Interviewer: The target is a TlpA family protein disulfide reductase from Micrococcales.

Target sequence: MTTDHPGKVVVVNVWASWCGPCRKEAPDLAAASRDTAKTARFVGLNIRDDREAAQAFTRAFKTPYPSIFDPEGKQLVKFSGQLSTTAIPTTLVIDRAGRSAARITGPVDRDTLAALITDTANGK

Starting antibody Fv, with each chain numbered sequentially: VH: QVQLVQSGAEVKKPGASVKVSCKASGYTSTDYVIHWVRQAPGQGLEWMGETFMEYDFRTYNEKFKGKATMTRDTSTSTAYMELSSLRSEDTAVYYCTIELYDEFALQYWGQGTLVTVSS VL: DIVMTQTPLSLSVTPGQPASISCRSSQSLVDGQGINGLEWYLQKPGQSPKLLIYKASNRASGVPDRFSGSGSGTGFTLKISRVEAEDVGVYYCFQRGGPQKTFGGGTKLEIK

The predicted pose of the binder on its target:
Amino acid sequence: MTTDHPGKVVVVNVWASWCGPCRKEAPDLAAASRDTAKTARFVGLNIRDDREAAQAFTRAFKTPYPSIFDPEGKQLVKFSGQLSTTAIPTTLVIDRAGRSAARITGPVDRDTLAALITDTANGK
Amino acid sequence: QVQLVQSGAEVKKPGASVKVSCKASGYTSTDYVIHWVRQAPGQGLEWMGETFMEYDFRTYNEKFKGKATMTRDTSTSTAYMELSSLRSEDTAVYYCTIELYDEFALQYWGQGTLVTVSS
Amino acid sequence: DIVMTQTPLSLSVTPGQPASISCRSSQSLVDGQGINGLEWYLQKPGQSPKLLIYKASNRASGVPDRFSGSGSGTGFTLKISRVEAEDVGVYYCFQRGGPQKTFGGGTKLEIK
């Protein structure tokens, strides 16, 4: 788990390569990750998927951050009900102190996510 | 109005290959997905796979991995499906169908392409 | 793979009477927002399939309001409130709740 980045906002994105809204948001997530690289770290949590399909997805969309392959959703329990296997895509924003600051179900866009990350980094 | 026009019927011998084309018109963006569906004579519909037009991403039904190759040419709004090592059980009508941005459904269908494999 | 079981295999309906077609999935198709990756298609004789219902209950554009979809999770129903002659054909459910998408086996509707 890549939530071990003290002093940075951590963004966890739960996704699957076959998920339509996940496909829609993938370019925006990549862009937001680049926009906020100094203040945030992104990590994907790939669930209910095939490893080969997940790898092809990240190559095609040029995802700039790593993903954990978790086809059965076993890593989701570490978030104590913040994430579920039925809510994809979901983006969880964790503040600098390790507290959950926001949870977005459904696709995100680049500018909205970057603004949320910046606000979270500033304690808002 | 979106339209999908497929290439014409093909008759092939066992062991040959065939390449079916599907040209989309009436939609100005490249943010769509082309799906391929087959229907053997007297049988139901069978999903074969999908290819994105904008991104080089595709997914195959496991049954057709190694049999089907899906490609696309975004400049002509055309998707392709090639079937290799044809056998008589590959005789079917092959449909292309389109999933548009935010629709998440197979909204428009091509006319179908009959591929007949006979010795 | 998610298996789709469709019943009945065929049905014969007097014009003006209702019809109901059932589709069951081996795994849940619902997401956390209550959206089901389940669609219904009609293939009339000699034609390409046509989208009727998406997300389990949304009618596609141009589909008459006598068609309705319902259900959630693993059990889904397509209802036709008053069958008309033009409704003849084969009905298919289709799931997109995983990396391997599948159609049901089909239900042939005939006029009695």
């Amino acid at each position: 788990m890549t939530t071990d980045h003290p002093g940075k906002v951590v963004v966890v994105n739960v996704w699957a390569s076959w998920c339509g809204p996940c496909r829609k948001e993938a370019p925006d997530l990549a862009a937001a990750s680049r926009d906020t690289a100094k203040t945030a770290r992104f990590v994907g949590l790939n669930i209910r998927d095939d490893r080969e399909a997940a790898q092809a997805f990240t190559r095609a969309f040029k995802t700039p951050y790593p993903s954990i392959f978790d086809p059965e959703g076993k890593q989701l329990v570490k978030f104590s009900g913040q994430l579920s296997t039925t809510a994809i895509p979901t983006t969880l924003v964790i503040d600098r102190a390790g507290r959950s600051a926001a949870r977005i179900t459904g696709p995100v866009d680049r500018d909205t996510l970057a603004a949320l990350i910046t606000d979270t980094a500033n304690g808002k | 109005q979106v339209q999908l026009v497929q290439s014409g019927a093909e008759v092939k011998k066992p062991g040959a290959s065939v390449k079916v084309s599907c040209k989309a018109s009436g939609y100005t963006s490249t943010d769509y997905v082309i799906h391929w569906v087959r229907q053997a004579p007297g049988q139901g519909l069978e999903w074969m796979g999908e290819t994105f037009m904008e991104y080089d991403f595709r997914t195959y039904n496991e049954k057709f991995k190694g049999k089907a190759t899906m490609t696309r040419d975004t400049s002509t709004s055309t998707a392709y499906m090639e079937l290799s090592s044809l056998r008589s059980e590959d005789t079917a009508v092959y449909y292309c169908t389109i999933e548009l941005y935010d629709e998440f459904a197979l909204q428009y269908w091509g006319q179908g392409t009959l591929v007949t494999v006979s010795s | 793979d998610i298996v789709m079981t469709q019943t009945p295999l065929s049905l014969s309906v007097t014009p003006g009477q209702p019809a109901s077609i059932s589709c069951r999935s081996s795994q849940s198709l619902v997401d956390g927002q209550g959206i089901n990756g389940l669609e219904w298609y009609l293939q009339k004789p000699g034609q390409s399939p046509k989208l009727l219902i998406y997300k389990a209950s949304n009618r596609a554009s141009g589909v008459p309001d006598r068609f309705s979809g319902s259900g959630s999770g693993t059990g889904f129903t397509l209802k036709i409130s008053r069958v008309e002659a033009e409704d003849v054909g084969v009905y298919y459910c289709f799931q997109r709740g995983g990396p391997q998408k599948t159609f049901g086996g089909g239900t042939k509707l005939e006029i009695k």

Designer: The structures and binding effects here are model predictions, so experiments might show something different.

Interviewer: What happens with heavy F57L and light G97L together?

Designer: The mutant is far inferior by the score and has no reliable pose. In the template, our best design so far, heavy Phe57 in CDR-H2 rests against target Ala56, Phe57, Ala60 and Phe61, while light Gly97 in CDR-L3 grazes target Trp18 and Arg48. Leucine may cover that nonpolar helix less well or crowd the light loop, but the two effects cannot be separated.

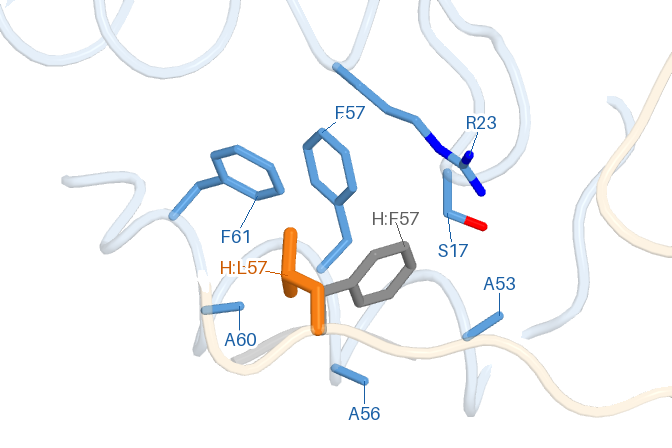
Heavy F57L is overlaid on the template's pose near target Ala56, Phe57, Ala60 and Phe61, with the old side chain gray, the new one orange and target residues blue. These views use one predicted model apiece and draw its polar contacts as dashes; the text follows the consensus of the predictions, so the two can differ.

Interviewer: How about heavy F57Y with light G98F?

Designer: This pair is predicted to impair binding. Heavy Tyr57 keeps three of the helix partners but loses target Phe61. Light Gly98 only brushed target Trp18, whereas Phe98 leans on Arg48. The light chain also gains contacts with target Trp18, Asp49 and Ala87, apparently without compensating. Either replacement could be responsible.

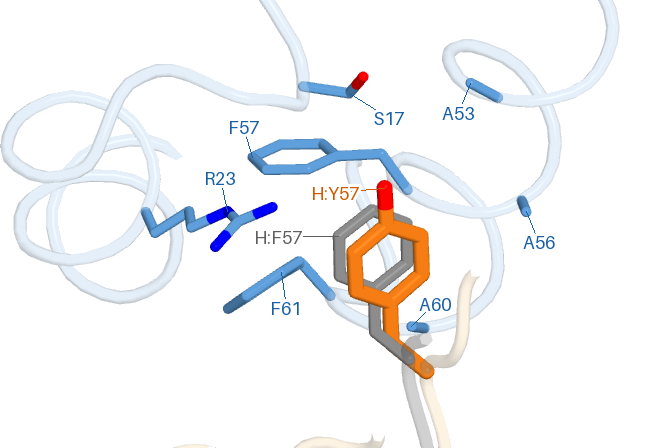
Heavy F57Y is shown with target Ala56, Phe57, Ala60 and Phe61.

Interviewer: And light G98D alone?

Designer: It is much inferior by the score, with no dependable pose. Glycine here skims target Trp18. A carboxylate may be unwelcome beside that ring, in a region that also holds target Asp49 and Asp50.

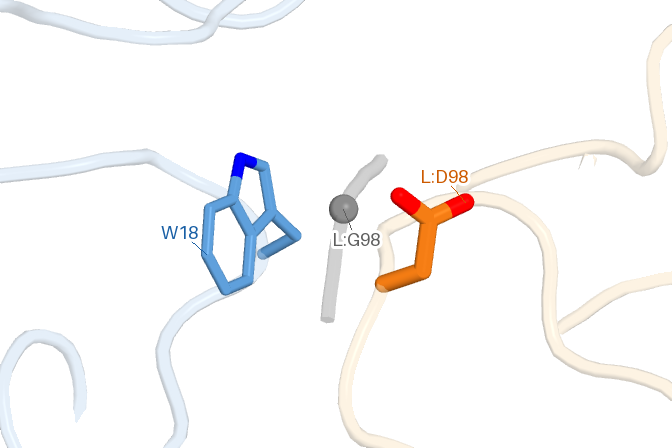
Light G98D is shown beside target Trp18.

Interviewer: What about heavy T59D/light G98E?

Designer: Predicted binding is severely impaired, and again the pose is uncertain. Heavy Thr59 in CDR-H2 had no consistent target partner. A second acid at light 98 fits the idea that negative charge is unwelcome there, although the heavy replacement may contribute.

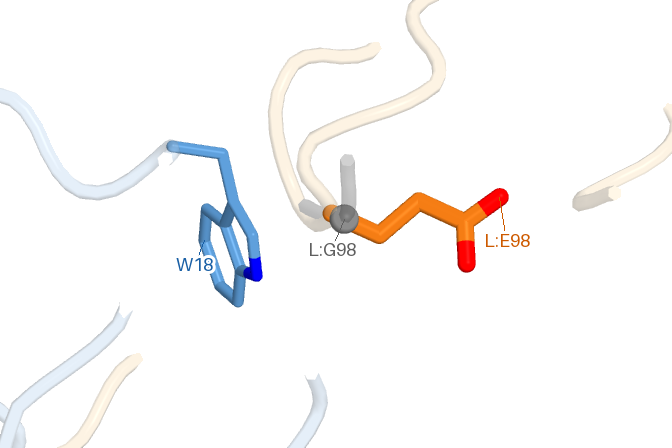
Light G98E is overlaid on the template's pose beside target Trp18.

Interviewer: How does light G98Y/P99Y fare?

Designer: By the score it is far inferior, and no trustworthy pose emerges. Light Pro99 sat against target Trp18 and Asp50. Two large rings may overfill that space, or removing both glycine and proline may reshape CDR-L3.

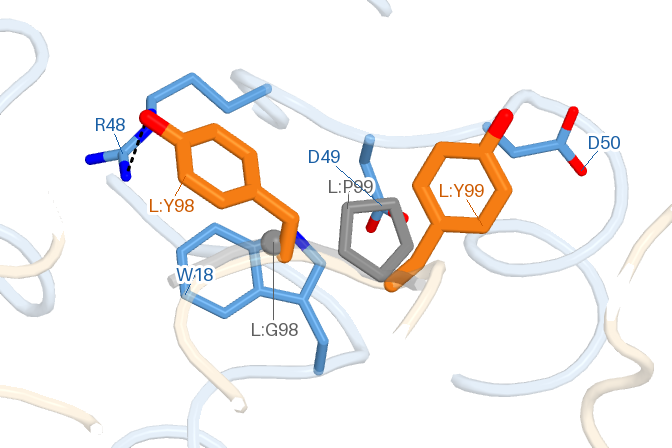
Light G98Y/P99Y is shown with target Trp18, Arg48, Asp49 and Asp50.

Interviewer: What does light Q33Y do in CDR-L1?

Designer: It leaves predicted binding essentially unchanged. Glutamine only grazed target Thr105 and Gly106. Tyrosine lies against both, plus Ile88 and Pro89, and hydrogen-bonds to the backbones of Pro89 and Gly106. The extra contacts bring no clear gain, so the starting design remains the template.

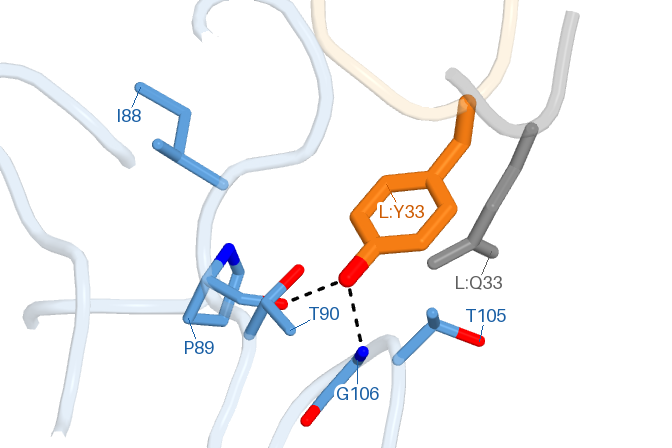
Light Q33Y is shown with target Ile88, Pro89, Thr105 and Gly106.

Interviewer: And light G98S/P99R?

Designer: That mutant is superior by the score and becomes the template. Light Ser98 still just brushes target Trp18, and Arg99 keeps proline's partners, Trp18 and Asp50. Arginine plausibly suits an aromatic ring beside an acid, though no salt bridge appears and serine may share the credit. Meanwhile heavy Tyr55 loses target Pro27, and heavy framework Lys65 loses its salt bridge to target Glu52.

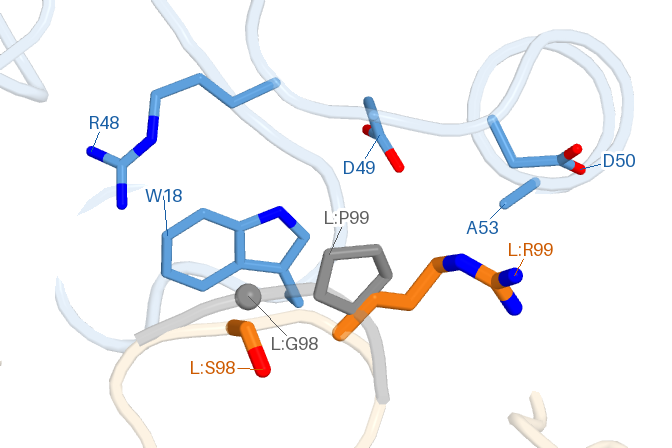
Light G98S/P99R is shown with target Trp18, Arg48, Asp49 and Asp50.

Interviewer: What comes of light V30D?

Designer: It is predicted to improve binding, so it is carried forward. Neither side chain holds a lasting target contact, but the neighbors shift. Light Asp31 gains a backbone hydrogen bond with target Ile88, and light Gln33 bonds to Thr105, while light Gly32 loses its backbone bond with Thr86. Heavy Phe104 also reaches target Lys24. I infer an indirect effect on how CDR-L1 sits.

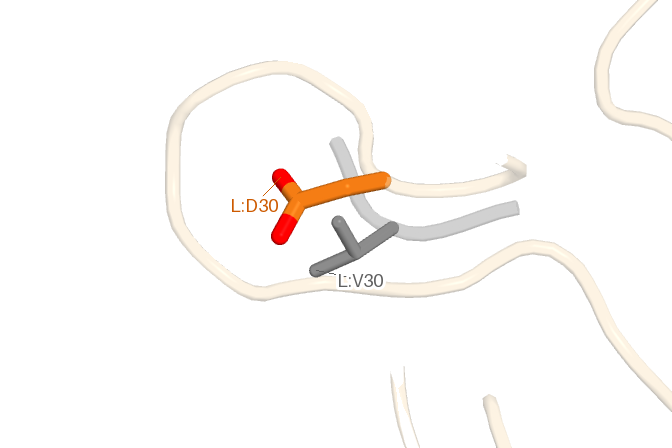
Light V30D is shown, with no target residue near enough to draw.

Interviewer: How about heavy F104Y/light G32E?

Designer: The pair is superior by the score, and both join the template. In CDR-H3, heavy Tyr104 still covers target Gly20 and Pro21 but gives up Lys24. Light Gly32 had only slight contact with target Thr86 and Ala87; Glu32 forms a backbone hydrogen bond with the first and rests on the second.

Light Ile35 now meets target Pro21, and light Asn36 meets Trp18 and bonds to the Gly20 backbone, while the new contacts of light Asp31 and Gln33 disappear. CDR-L1 seems to settle into a better fit, though neither replacement can be credited alone.

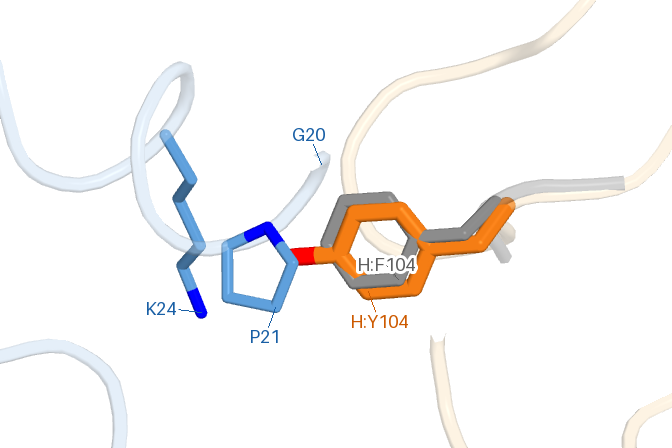
Heavy F104Y is shown with target Gly20, Pro21 and Lys24.

Interviewer: What about heavy T59F/light D30L?

Designer: They are about level with the template by the score, and neither is kept. Heavy Thr59 grazed target Arg23, whereas Phe59 lies against Asp50 and Ala53. Light 30 skims target Thr86 either way. Target Arg23 trades its salt bridge from heavy Glu50 to heavy Asp31, and heavy Val33 and Phe52 gain contacts, but light Ile35 and Asn36 lose target Pro21 and Trp18. Gains and losses may cancel.

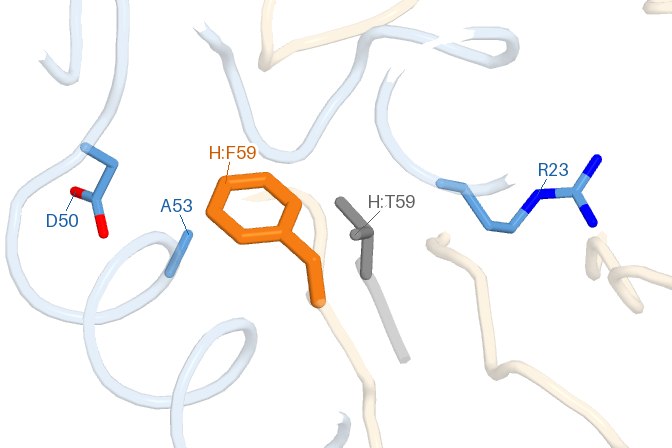
Heavy T59F is shown with target Arg23, Asp50 and Ala53.

Interviewer: And heavy Y104R?

Designer: It is predicted to impair binding greatly. Tyrosine covered target Gly20 and Pro21, while arginine finds no stable partner. Light Asn36 loses target Trp18 and Gly20, although light Gln33 gains Thr105 and Gly106. A flat ring probably suits this glycine-proline surface better than a flexible cation, especially with target Lys24 nearby.

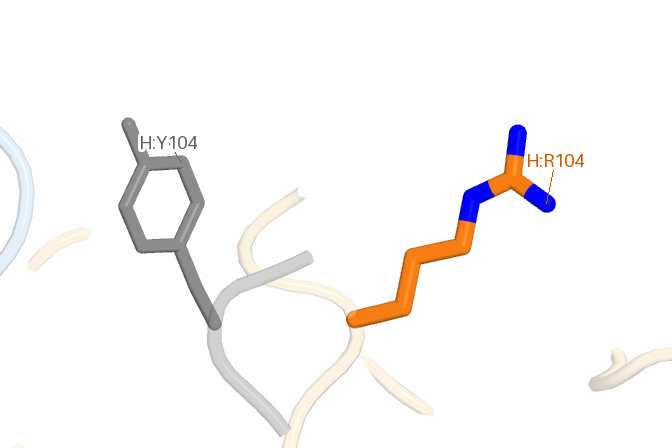
Heavy Y104R is shown with the template overlaid on the new pose and no target residue near enough to draw.

Interviewer: What happens with light D30V?

Designer: Restoring valine is far inferior by the score. The faint contact with target Thr86 goes, as do those of light Ile35 and Asn36 with target Pro21, Trp18 and Gly20. Since leucine was tolerated alongside heavy T59F, charge may not be the whole explanation. Valine's branching next to the backbone could disfavor this loop shape.

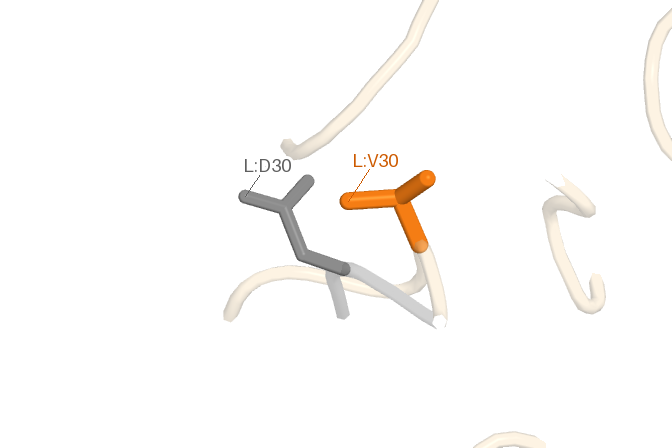
Light D30V is shown without target residues, as none lies close enough.

Interviewer: How does heavy Y55W fare in CDR-H2?

Designer: It sharply impairs predicted binding. Tryptophan keeps tyrosine's partners, target Ala60 and Phe61, and adds Pro27. Light Glu32 gains a hydrogen bond to target Thr86, while light Asn36 loses its bond to Gly20. The larger ring may nudge the whole antibody, but these contacts hardly explain so large a drop.

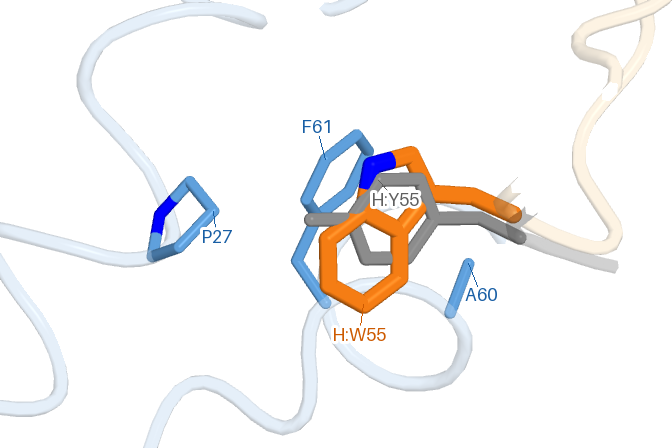
Heavy Y55W is shown with target Pro27, Ala60 and Phe61.

Interviewer: And heavy Y101I in CDR-H3?

Designer: This replacement is predicted to improve binding and is kept. Both side chains lie against target Lys24, so the contacts do not reveal why. Isoleucine may fit the lysine's hydrocarbon stem more neatly.

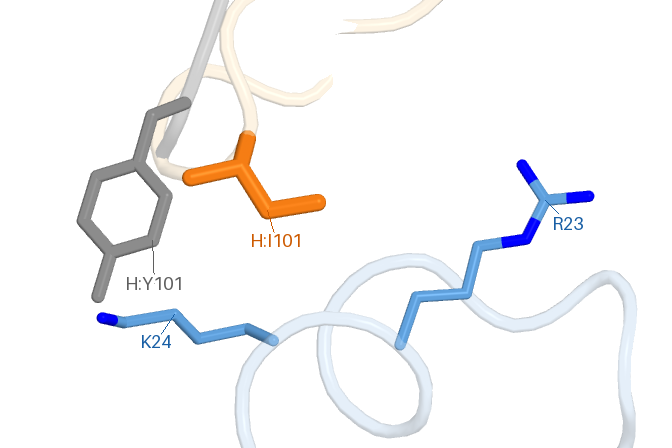
Heavy Y101I is shown with target Arg23 and Lys24.

Interviewer: Which design is best overall?

Designer: That mutant, carrying heavy Y101I/F104Y and light V30D/G32E/G98S/P99R. It is far superior to the start by the score, with a confidently predicted interface.

Final sequence: VH: QVQLVQSGAEVKKPGASVKVSCKASGYTSTDYVIHWVRQAPGQGLEWMGETFMEYDFRTYNEKFKGKATMTRDTSTSTAYMELSSLRSEDTAVYYCTIELIDEYALQYWGQGTLVTVSS VL: DIVMTQTPLSLSVTPGQPASISCRSSQSLDDEQGINGLEWYLQKPGQSPKLLIYKASNRASGVPDRFSGSGSGTGFTLKISRVEAEDVGVYYCFQRGSRQKTFGGGTKLEIK

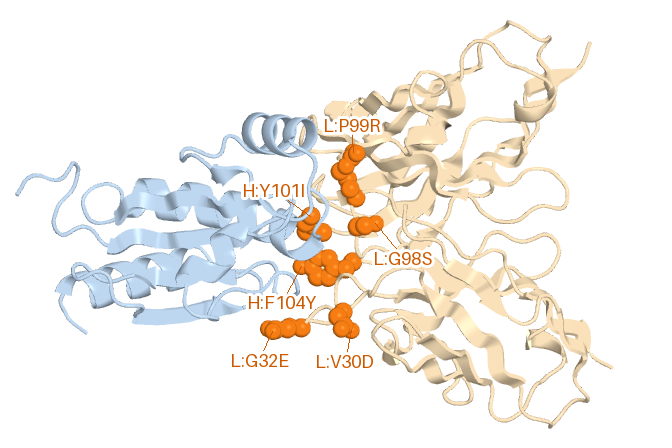
The final complex shows the target in pale blue, the binder in pale orange and side chains that differ from the start as orange spheres.

Interviewer: What does this target want from a binder?

Designer: The predictions favor aromatic rings at heavy 52, 55 and 57 against the target helix bearing Ala56, Phe57, Ala60 and Phe61, and another at heavy 104 over Gly20 and Pro21. Acids meet the target's positive charges: heavy Glu50 pairs with Arg23, heavy Asp102 with Lys24, and light Glu32 with Arg103. Heavy 101 prefers isoleucine to tyrosine.

Around target Trp18, they favor a small neutral residue at light 98 together with arginine at light 99. Aspartate at light 30 appears to help CDR-L1 present Ile35 and Asn36 to target Pro21, Trp18 and Gly20.

They disfavor valine at light 30, tryptophan at heavy 55, arginine at heavy 104 and aspartate at light 98. Glutamate or rings at light 98 also fare poorly, though only seen alongside other replacements. Extra contacts alone do not ensure better predicted binding.